# Editing a nanobody against a Solobacterium peptidase-domain protein

The starting design was a nanobody (VHH) sitting across strands and an adjoining loop of the Peptidase S24/S26A/S26B/S26C domain-containing protein from Solobacterium. All structures and binding outcomes here were computed, and none came from an assay.

Target sequence, possibly one domain of the protein: MDKESYLNNPQKIIMVSPELFDSDKSDFIAYASGNGMIRSGISDGDTLIFKNTSKLKDGEIGAFIMKGKETAVKRYFKRNDTVILEFDDGIQPPMIFSEKDVEIVGKLTYIIKKI

Starting nanobody: QVQLQESGGGLVQPGGSLRLSCIASGRTSSIYFMGWFRQVPGKERTFVSGIILDDDRTYYVNSVKGRFTISRDRAKNTVYLQMNSLKPEDTAVYYCAAKYPGSENYYWGQGTQVTVSS

Backbone model:
Amino acid sequence: MDKESYLNNPQKIIMVSPELFDSDKSDFIAYASGNGMIRSGISDGDTLIFKNTSKLKDGEIGAFIMKGKETAVKRYFKRNDTVILEFDDGIQPPMIFSEKDVEIVGKLTYIIKKI
Amino acid sequence: QVQLQESGGGLVQPGGSLRLSCIASGRTSSIYFMGWFRQVPGKERTFVSGIILDDDRTYYVNSVKGRFTISRDRAKNTVYLQMNSLKPEDTAVYYCAAKYPGSENYYWGQGTQVTVSS
Repeated sequence: MDKESYLNNPQKIIMVSPELFDSDKSDFIAYASGNGMIRSGISDGDTLIFKNTSKLKDGEIGAFIMKGKETAVKRYFKRNDTVILEFDDGIQPPMIFSEKDVEIVGKLTYIIKKI
Repeated sequence: QVQLQESGGGLVQPGGSLRLSCIASGRTSSIYFMGWFRQVPGKERTFVSGIILDDDRTYYVNSVKGRFTISRDRAKNTVYLQMNSLKPEDTAVYYCAAKYPGSENYYWGQGTQVTVSS
């Protein structure tokens, strides 16, 4: 799945305040699956709001498309041509990619907790 | 290809300590991450600890934080796992693992047995 296909295939429709979401800048929503980021406050089923951007700073949580069709939400670090995508579950090792195998889709800005 | 040789396993009482070593040889210059996994018979390998060789950033599974310390000797292409305050649940075969950028797969050593038993 490329970035255009990912962004144009909404999973679910929710209503959000314009202060949280700027559709004119192609902000988007995704839903958390699993508990790979549980220590960052993201639980399975949470609604995640992303700013559409291709650039992240070290330590930011982003949405990514990795080699082929896999998508992920992880904490981002870059060292030269190497991208490090960290789980935040206290269990799993970091994922390590060449920059060319990872596309940054967005920066996490808000978490809406599922109760 | 990279070759990994583990050593330092053994039998120890609860509360004891061991130091594992992993020497890398062969294609070592582009290895980006080295670490340790462990495996109990009948179970899959699980992550224990690792280190980014570029900047020495370290990672630990929560169950070993504060007890295990990963370090490395750059000149010897060796990664160490100092294991303190060992518990019976740490009993496993410990495998050294190495990863290149862009690879989905780890390269593995032969494994070294750690047994914590009273």

Numbering runs sequentially along each chain, without an antibody scheme. In CDR1, Y32 lay against target T82, I84 and I96, and F33 against target P94 and I96. In CDR2, I52 met target I84, D55 and R57 formed salt bridges with target R79 and E86 respectively, and Y59 hydrogen-bonded to that same glutamate. Framework residues F47, V61 and N62 covered the target loop from G90 to P93.

Each candidate was built on and compared with the best design so far, called the reference. All edits were to the nanobody.

## Y59->I

Y59->I in CDR2 left predicted affinity about the same, and the reference stayed. Isoleucine lost the tyrosine's hydrogen bond and packing with target E86 but still met target P94. Framework F37 and V61 picked up target P93 and G90 respectively, so the hydrogen bond may have been dispensable or compensated for.

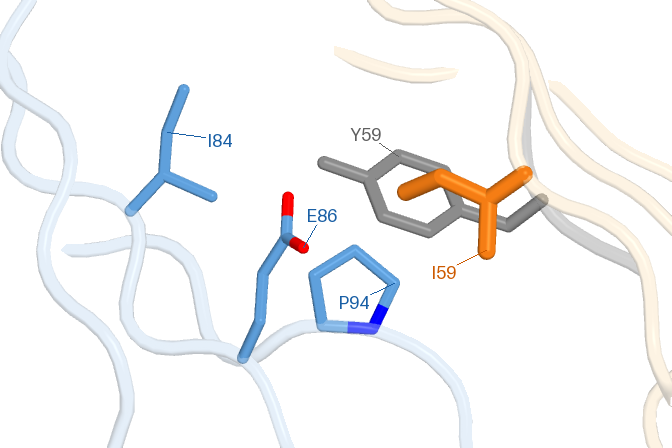
Y59->I, with the old side chain in gray, the new one in orange, and target I84, E86 and P94 in blue. In every panel, a dashed line is a polar contact in that particular model; some don't hold up in repeat predictions, and the text doesn't count them.

## Y106->F

Y106->F in CDR3 was predicted to weaken binding and was dropped. The tyrosine only grazed target P93 and P94, while phenylalanine held no consistent contact. The missing hydroxyl may have mattered, though such faint contacts do not explain how.

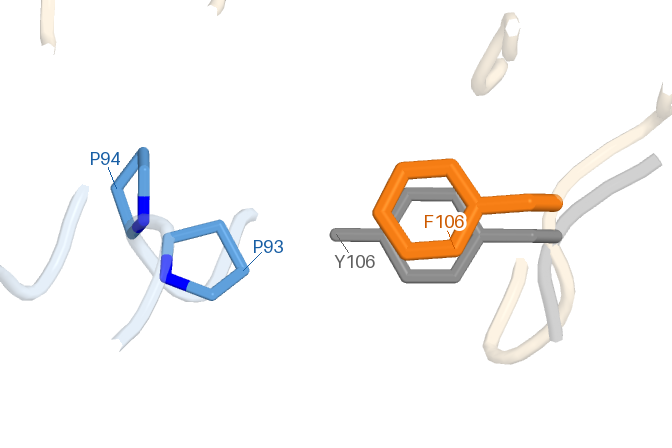
Y106->F beside target P93 and P94.

## Y100->L

With Y100->L in CDR3, computed binding hardly moved, so the tyrosine stayed. Neither side chain engaged the target steadily, which probably explains the tolerance. Binder I52 also lost its contact with target I84, at no evident cost.

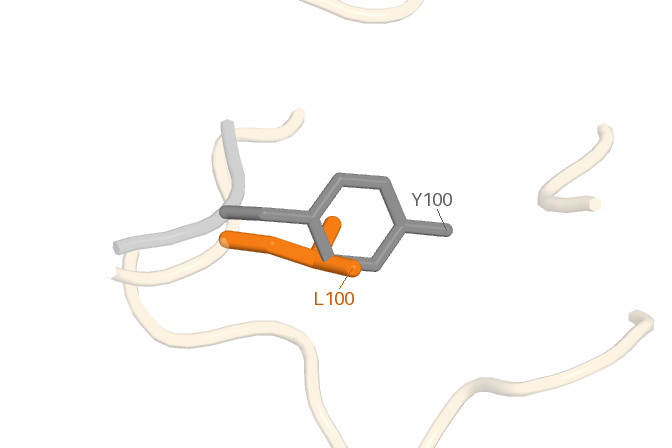
Y100->L, with no target residue near enough to draw.

## I52->S + R57->F

Predicted affinity fell sharply with I52->S + R57->F in CDR2, and the pair was discarded. I52 had rested on target I84, while R57 lay against target F77 and paired with target E86. The candidate could not be placed reliably, so its contacts are unknown. Removing a hydrophobic side chain and a salt bridge together was plausibly too much.

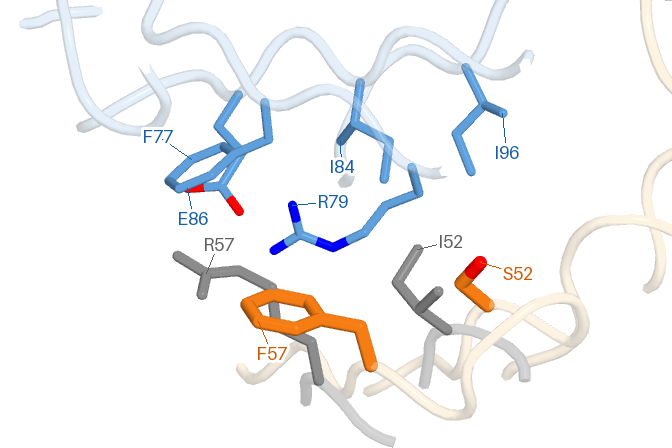
I52->S + R57->F among target F77, R79, I84, E86 and I96.

## D55->L + R57->G

D55->L + R57->G in CDR2 was expected to hurt badly and was not kept. No dependable binding arrangement emerged. Neither leucine nor glycine is charged, so the salt bridges to target R79 and E86 could no longer form. That is a likely cause, although each edit's share is unknown.

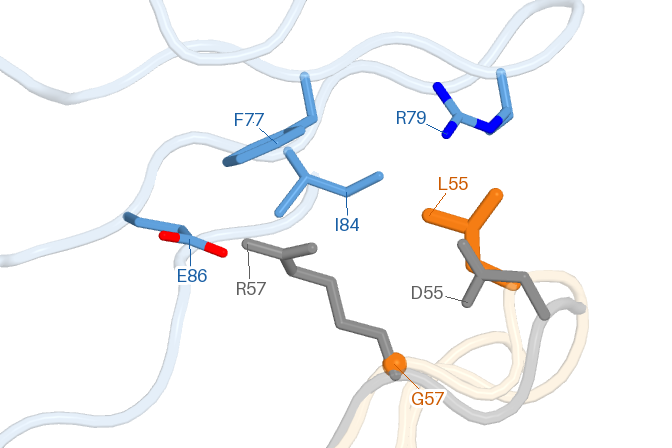
D55->L + R57->G near target F77, R79, I84 and E86.

## R57->E

R57->E alone sent computed binding far down, and arginine stayed. It had sat close to the like charge of target R79, which might seem to invite an acid. However, glutamate would face target E86, the arginine's former partner, and the candidate had no trustworthy placement. Pairing with that target acid apparently outweighed the nearby repulsion.

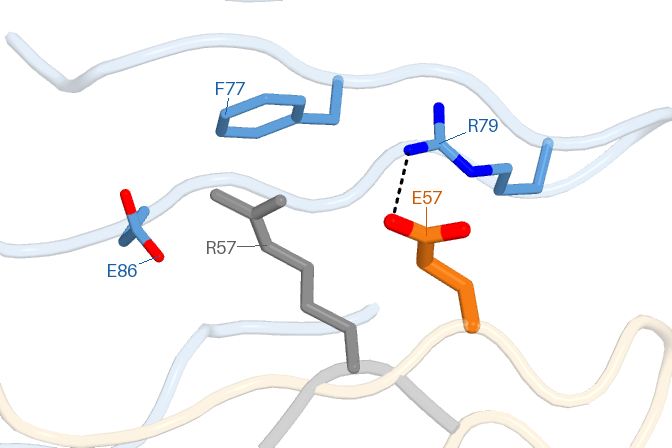
R57->E with target F77, R79 and E86.

## Y32->T

Y32->T in CDR1 was predicted to strengthen binding, and this candidate became the reference. The tyrosine had covered target T82, I84 and I96, whereas threonine only brushed T82 and I96. Elsewhere, binder K99 settled against target I96, and binder K65 came near the like charge of target R39. The smaller side chain may have let CDR3 sit better, since its own contacts do not explain the gain.

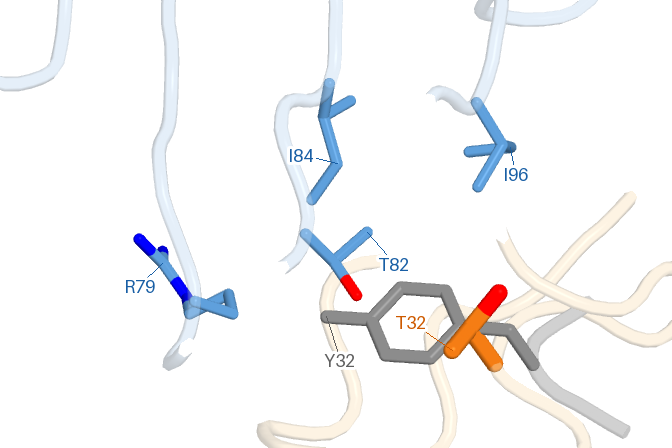
Y32->T facing target R79, T82, I84 and I96.

## F33->Y + Y106->F

F33->Y + Y106->F, in CDR1 and CDR3, was expected to reduce affinity and was set aside. The new Y33 kept the contacts with target P94 and I96, while F106 lost the light touch on target P93 and P94. Y106->F had been unfavorable alone and could account for this result, leaving the effect of F33->Y unresolved.

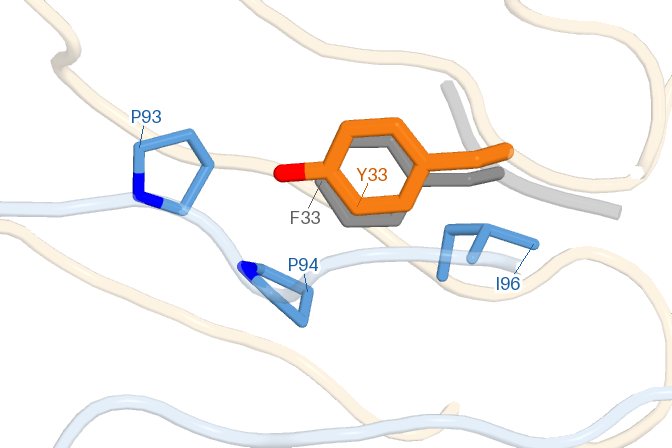
F33->Y beside target P93, P94 and I96.

## K99->L

K99->L in CDR3 made no clear difference to predicted affinity, so lysine remained. Both side chains leaned on target I96. This suggests that the contact used lysine's hydrocarbon stem and did not need its charge.

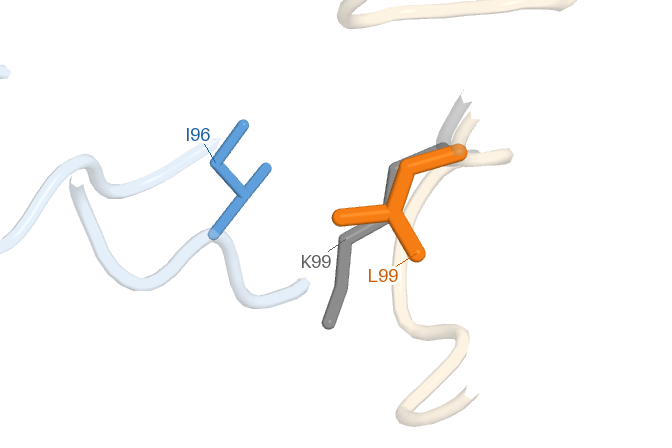
K99->L next to target I96.

## F33->L + I52->F

Computed binding dropped steeply with F33->L + I52->F, and neither edit was retained. F33 had covered target P94 and I96, and I52 had met target I84, but the candidate found no convincing position. Both replacements were hydrophobic, so shape probably mattered: leucine may have left a gap, or phenylalanine may have crowded the interface.

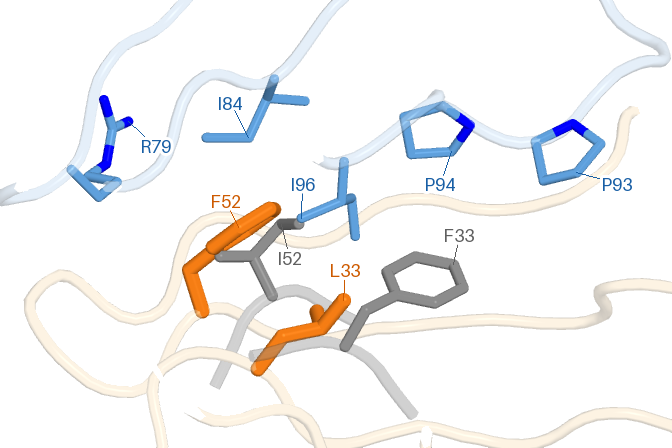
F33->L + I52->F with target R79, I84, P93, P94 and I96.

## Y59->H

Y59->H in CDR2 was expected neither to help nor to hurt, and the reference was unchanged. Histidine reproduced the hydrogen bond to target E86 and the packing against target E86 and P94. A smaller polar ring seemed able to do the same job.

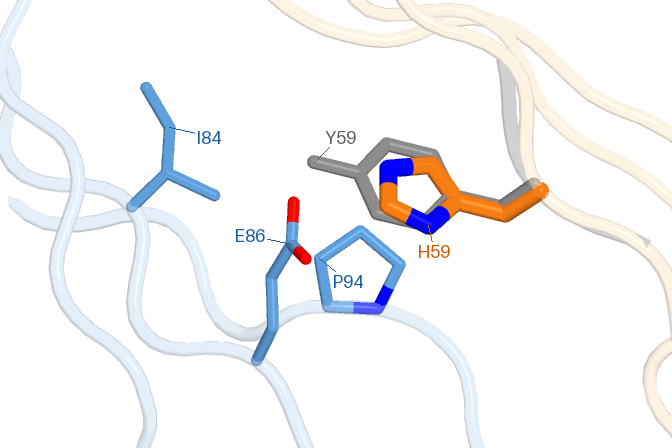
Y59->H near target I84, E86 and P94.

## K99->R + G102->P

Predicted affinity stayed roughly level with K99->R + G102->P in CDR3, so the pair was not carried forward. Arginine traded lysine's packing on target I96 for a hydrogen bond to its backbone. Glycine had skimmed target I96, F97, S98 and D101, and proline skimmed only S98 and D101. Binder P101 gained contact with target I96, F97 and S98, but the added packing brought no net benefit.

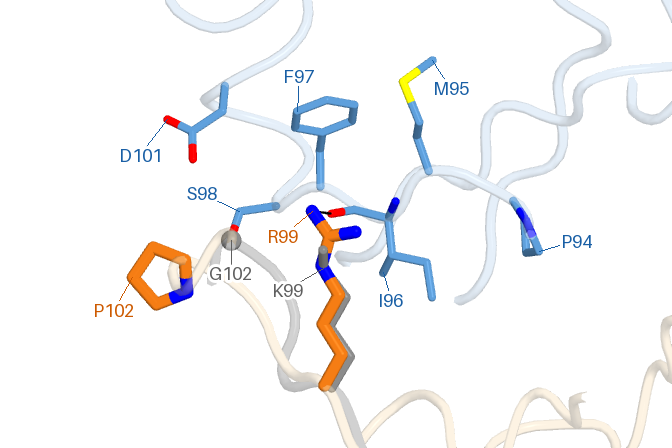
K99->R + G102->P along target P94, M95, I96, F97, S98 and D101.

## R57->P + S103->N

R57->P + S103->N, in CDR2 and CDR3, was predicted to weaken binding and was dropped. Proline gave up target F77 and the salt bridge to target E86, only just reaching target R79. N103 lost serine's faint contact with target I96, and binder K99 also left that residue.

In exchange, binder I52 reached target I96, binder D54 hydrogen-bonded to target N80, and binder K65 moved away from target R39. These shifts may have cushioned the loss of arginine, though the edits were not tested separately.

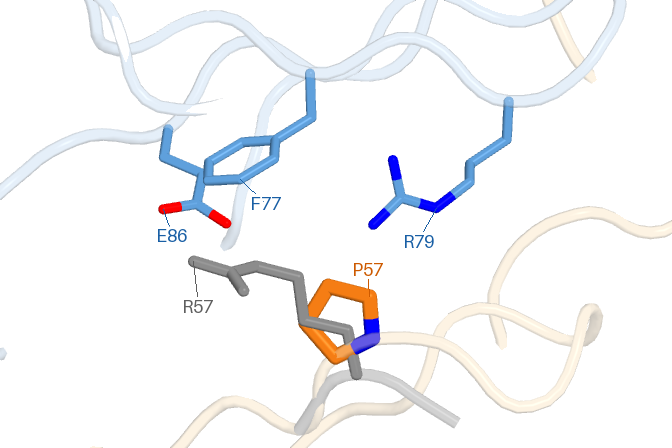
R57->P beside target F77, R79 and E86.

## F33->L + Y106->S

F33->L + Y106->S was expected to reduce affinity greatly, and the reference held. Leucine kept target P94 but no longer reached target I96, and serine lost the tyrosine's glancing contact with target P93 and P94. Binder V61 and K99 also came away from target I91 and I96 respectively. Both candidates containing F33->L fared very poorly, which hints that the ring mattered without isolating it.

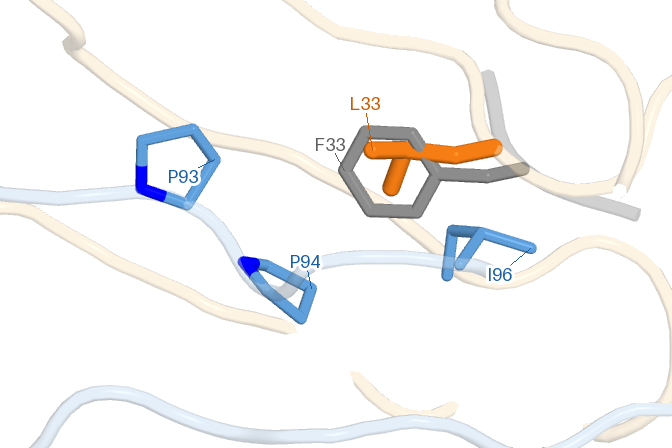
F33->L near target P93, P94 and I96.

## Y59->S

With Y59->S in CDR2, predicted affinity fell a long way, so tyrosine was retained. Serine lost target E86 and scarcely reached target P94. Isoleucine had been tolerated without the hydrogen bond, albeit in the starting design, and histidine with it. The common requirement therefore seemed to be enough bulk to cover target P94.

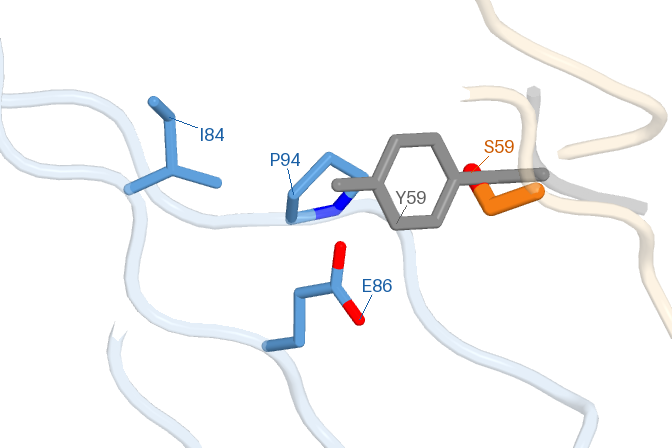
Y59->S with target I84, E86 and P94.

## D54->E + Y100->S

Computed binding went up with D54->E + Y100->S, in CDR2 and CDR3, making this the new reference. Aspartate had only grazed target R79 and N80. Glutamate, one methylene longer, lay along that arginine and hydrogen-bonded to the asparagine. Binder position 100 still made no lasting contact, but neighboring P101 settled onto target I96, F97 and S98. Longer reach, a reseated CDR3 or both could have contributed.

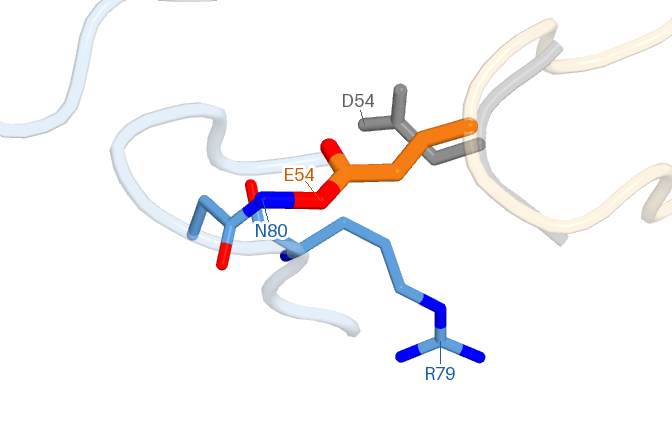
D54->E beside target R79 and N80.

## D55->Q

D55->Q in CDR2 was expected to hurt and was not adopted. Glutamine still lay against target R79 but could not form the salt bridge, and binder K99 lost target I96. The negative charge appeared to supply something that packing alone did not.

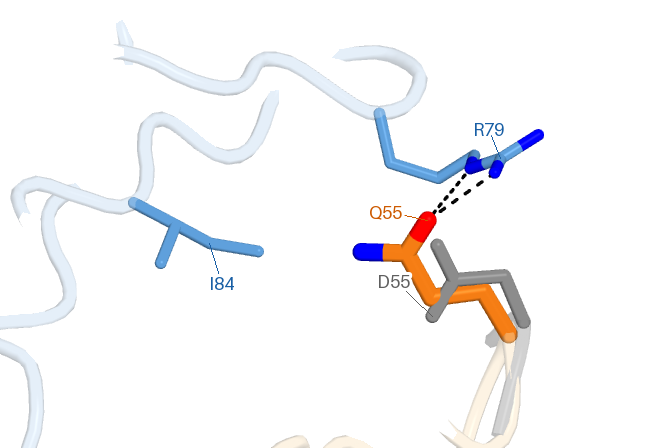
D55->Q near target R79 and I84.

## P101->N

Predicted affinity fell with P101->N in CDR3, and proline stayed. Its ring had nestled against target T82, I96, F97 and S98, whereas asparagine only brushed target D81 and S98. Proline probably offered both a nonpolar surface and a stiffer loop.

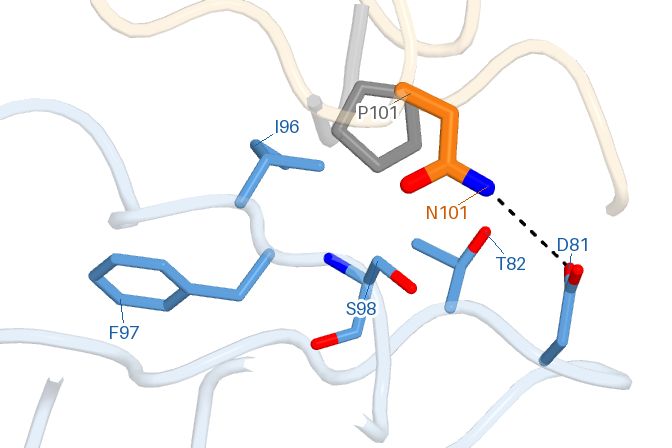
P101->N among target D81, T82, I96, F97 and S98.

## The resulting design

The best design carried Y32->T + D54->E + Y100->S. Its predicted binding was far stronger than the starting design's, and its interface was modelled with confidence.

Final nanobody: QVQLQESGGGLVQPGGSLRLSCIASGRTSSITFMGWFRQVPGKERTFVSGIILEDDRTYYVNSVKGRFTISRDRAKNTVYLQMNSLKPEDTAVYYCAAKSPGSENYYWGQGTQVTVSS

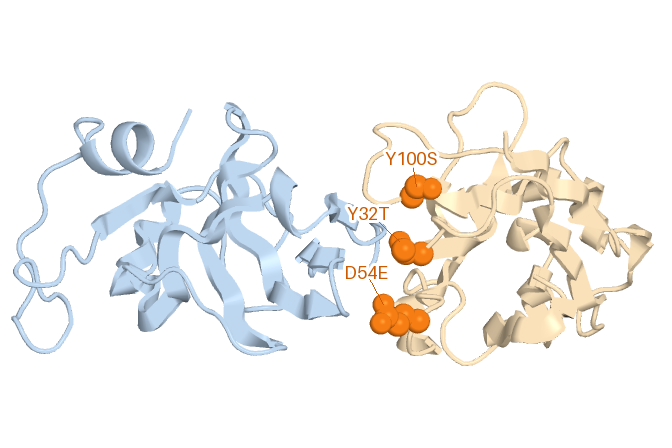
The whole final complex, with the target in pale blue, the binder in pale orange and the side chains that differ from the start as orange spheres.

## What this target wants from a binder

The predictions favored matched charges in CDR2: an acid at 55 for target R79, and arginine at 57 to pair with target E86 and lie against target F77. Glutamate at 54 reached target R79 and N80, though its benefit was seen only alongside Y100->S.

They also favored well-fitted nonpolar surfaces: an aromatic ring at binder 33 over target P94 and I96, a sizeable side chain at 59 over target P94, and proline at 101 against target I96 to S98. Threonine was preferred to tyrosine at binder 32, while 99 and 100 tolerated the changes tried.

Binder I52 on target I84 was never edited alone. Framework F47, V61 and N62 on the target's G90 to P93 loop, and binder E104 paired with target K67, belonged to the final interface but went untested.

The predictions argued against removing or reversing the CDR2 salt bridges, shrinking binder 59 to serine, swapping binder P101 for asparagine and, less certainly, putting leucine at binder 33. They also favored leaving binder Y106 alone, despite how little of the target it touched.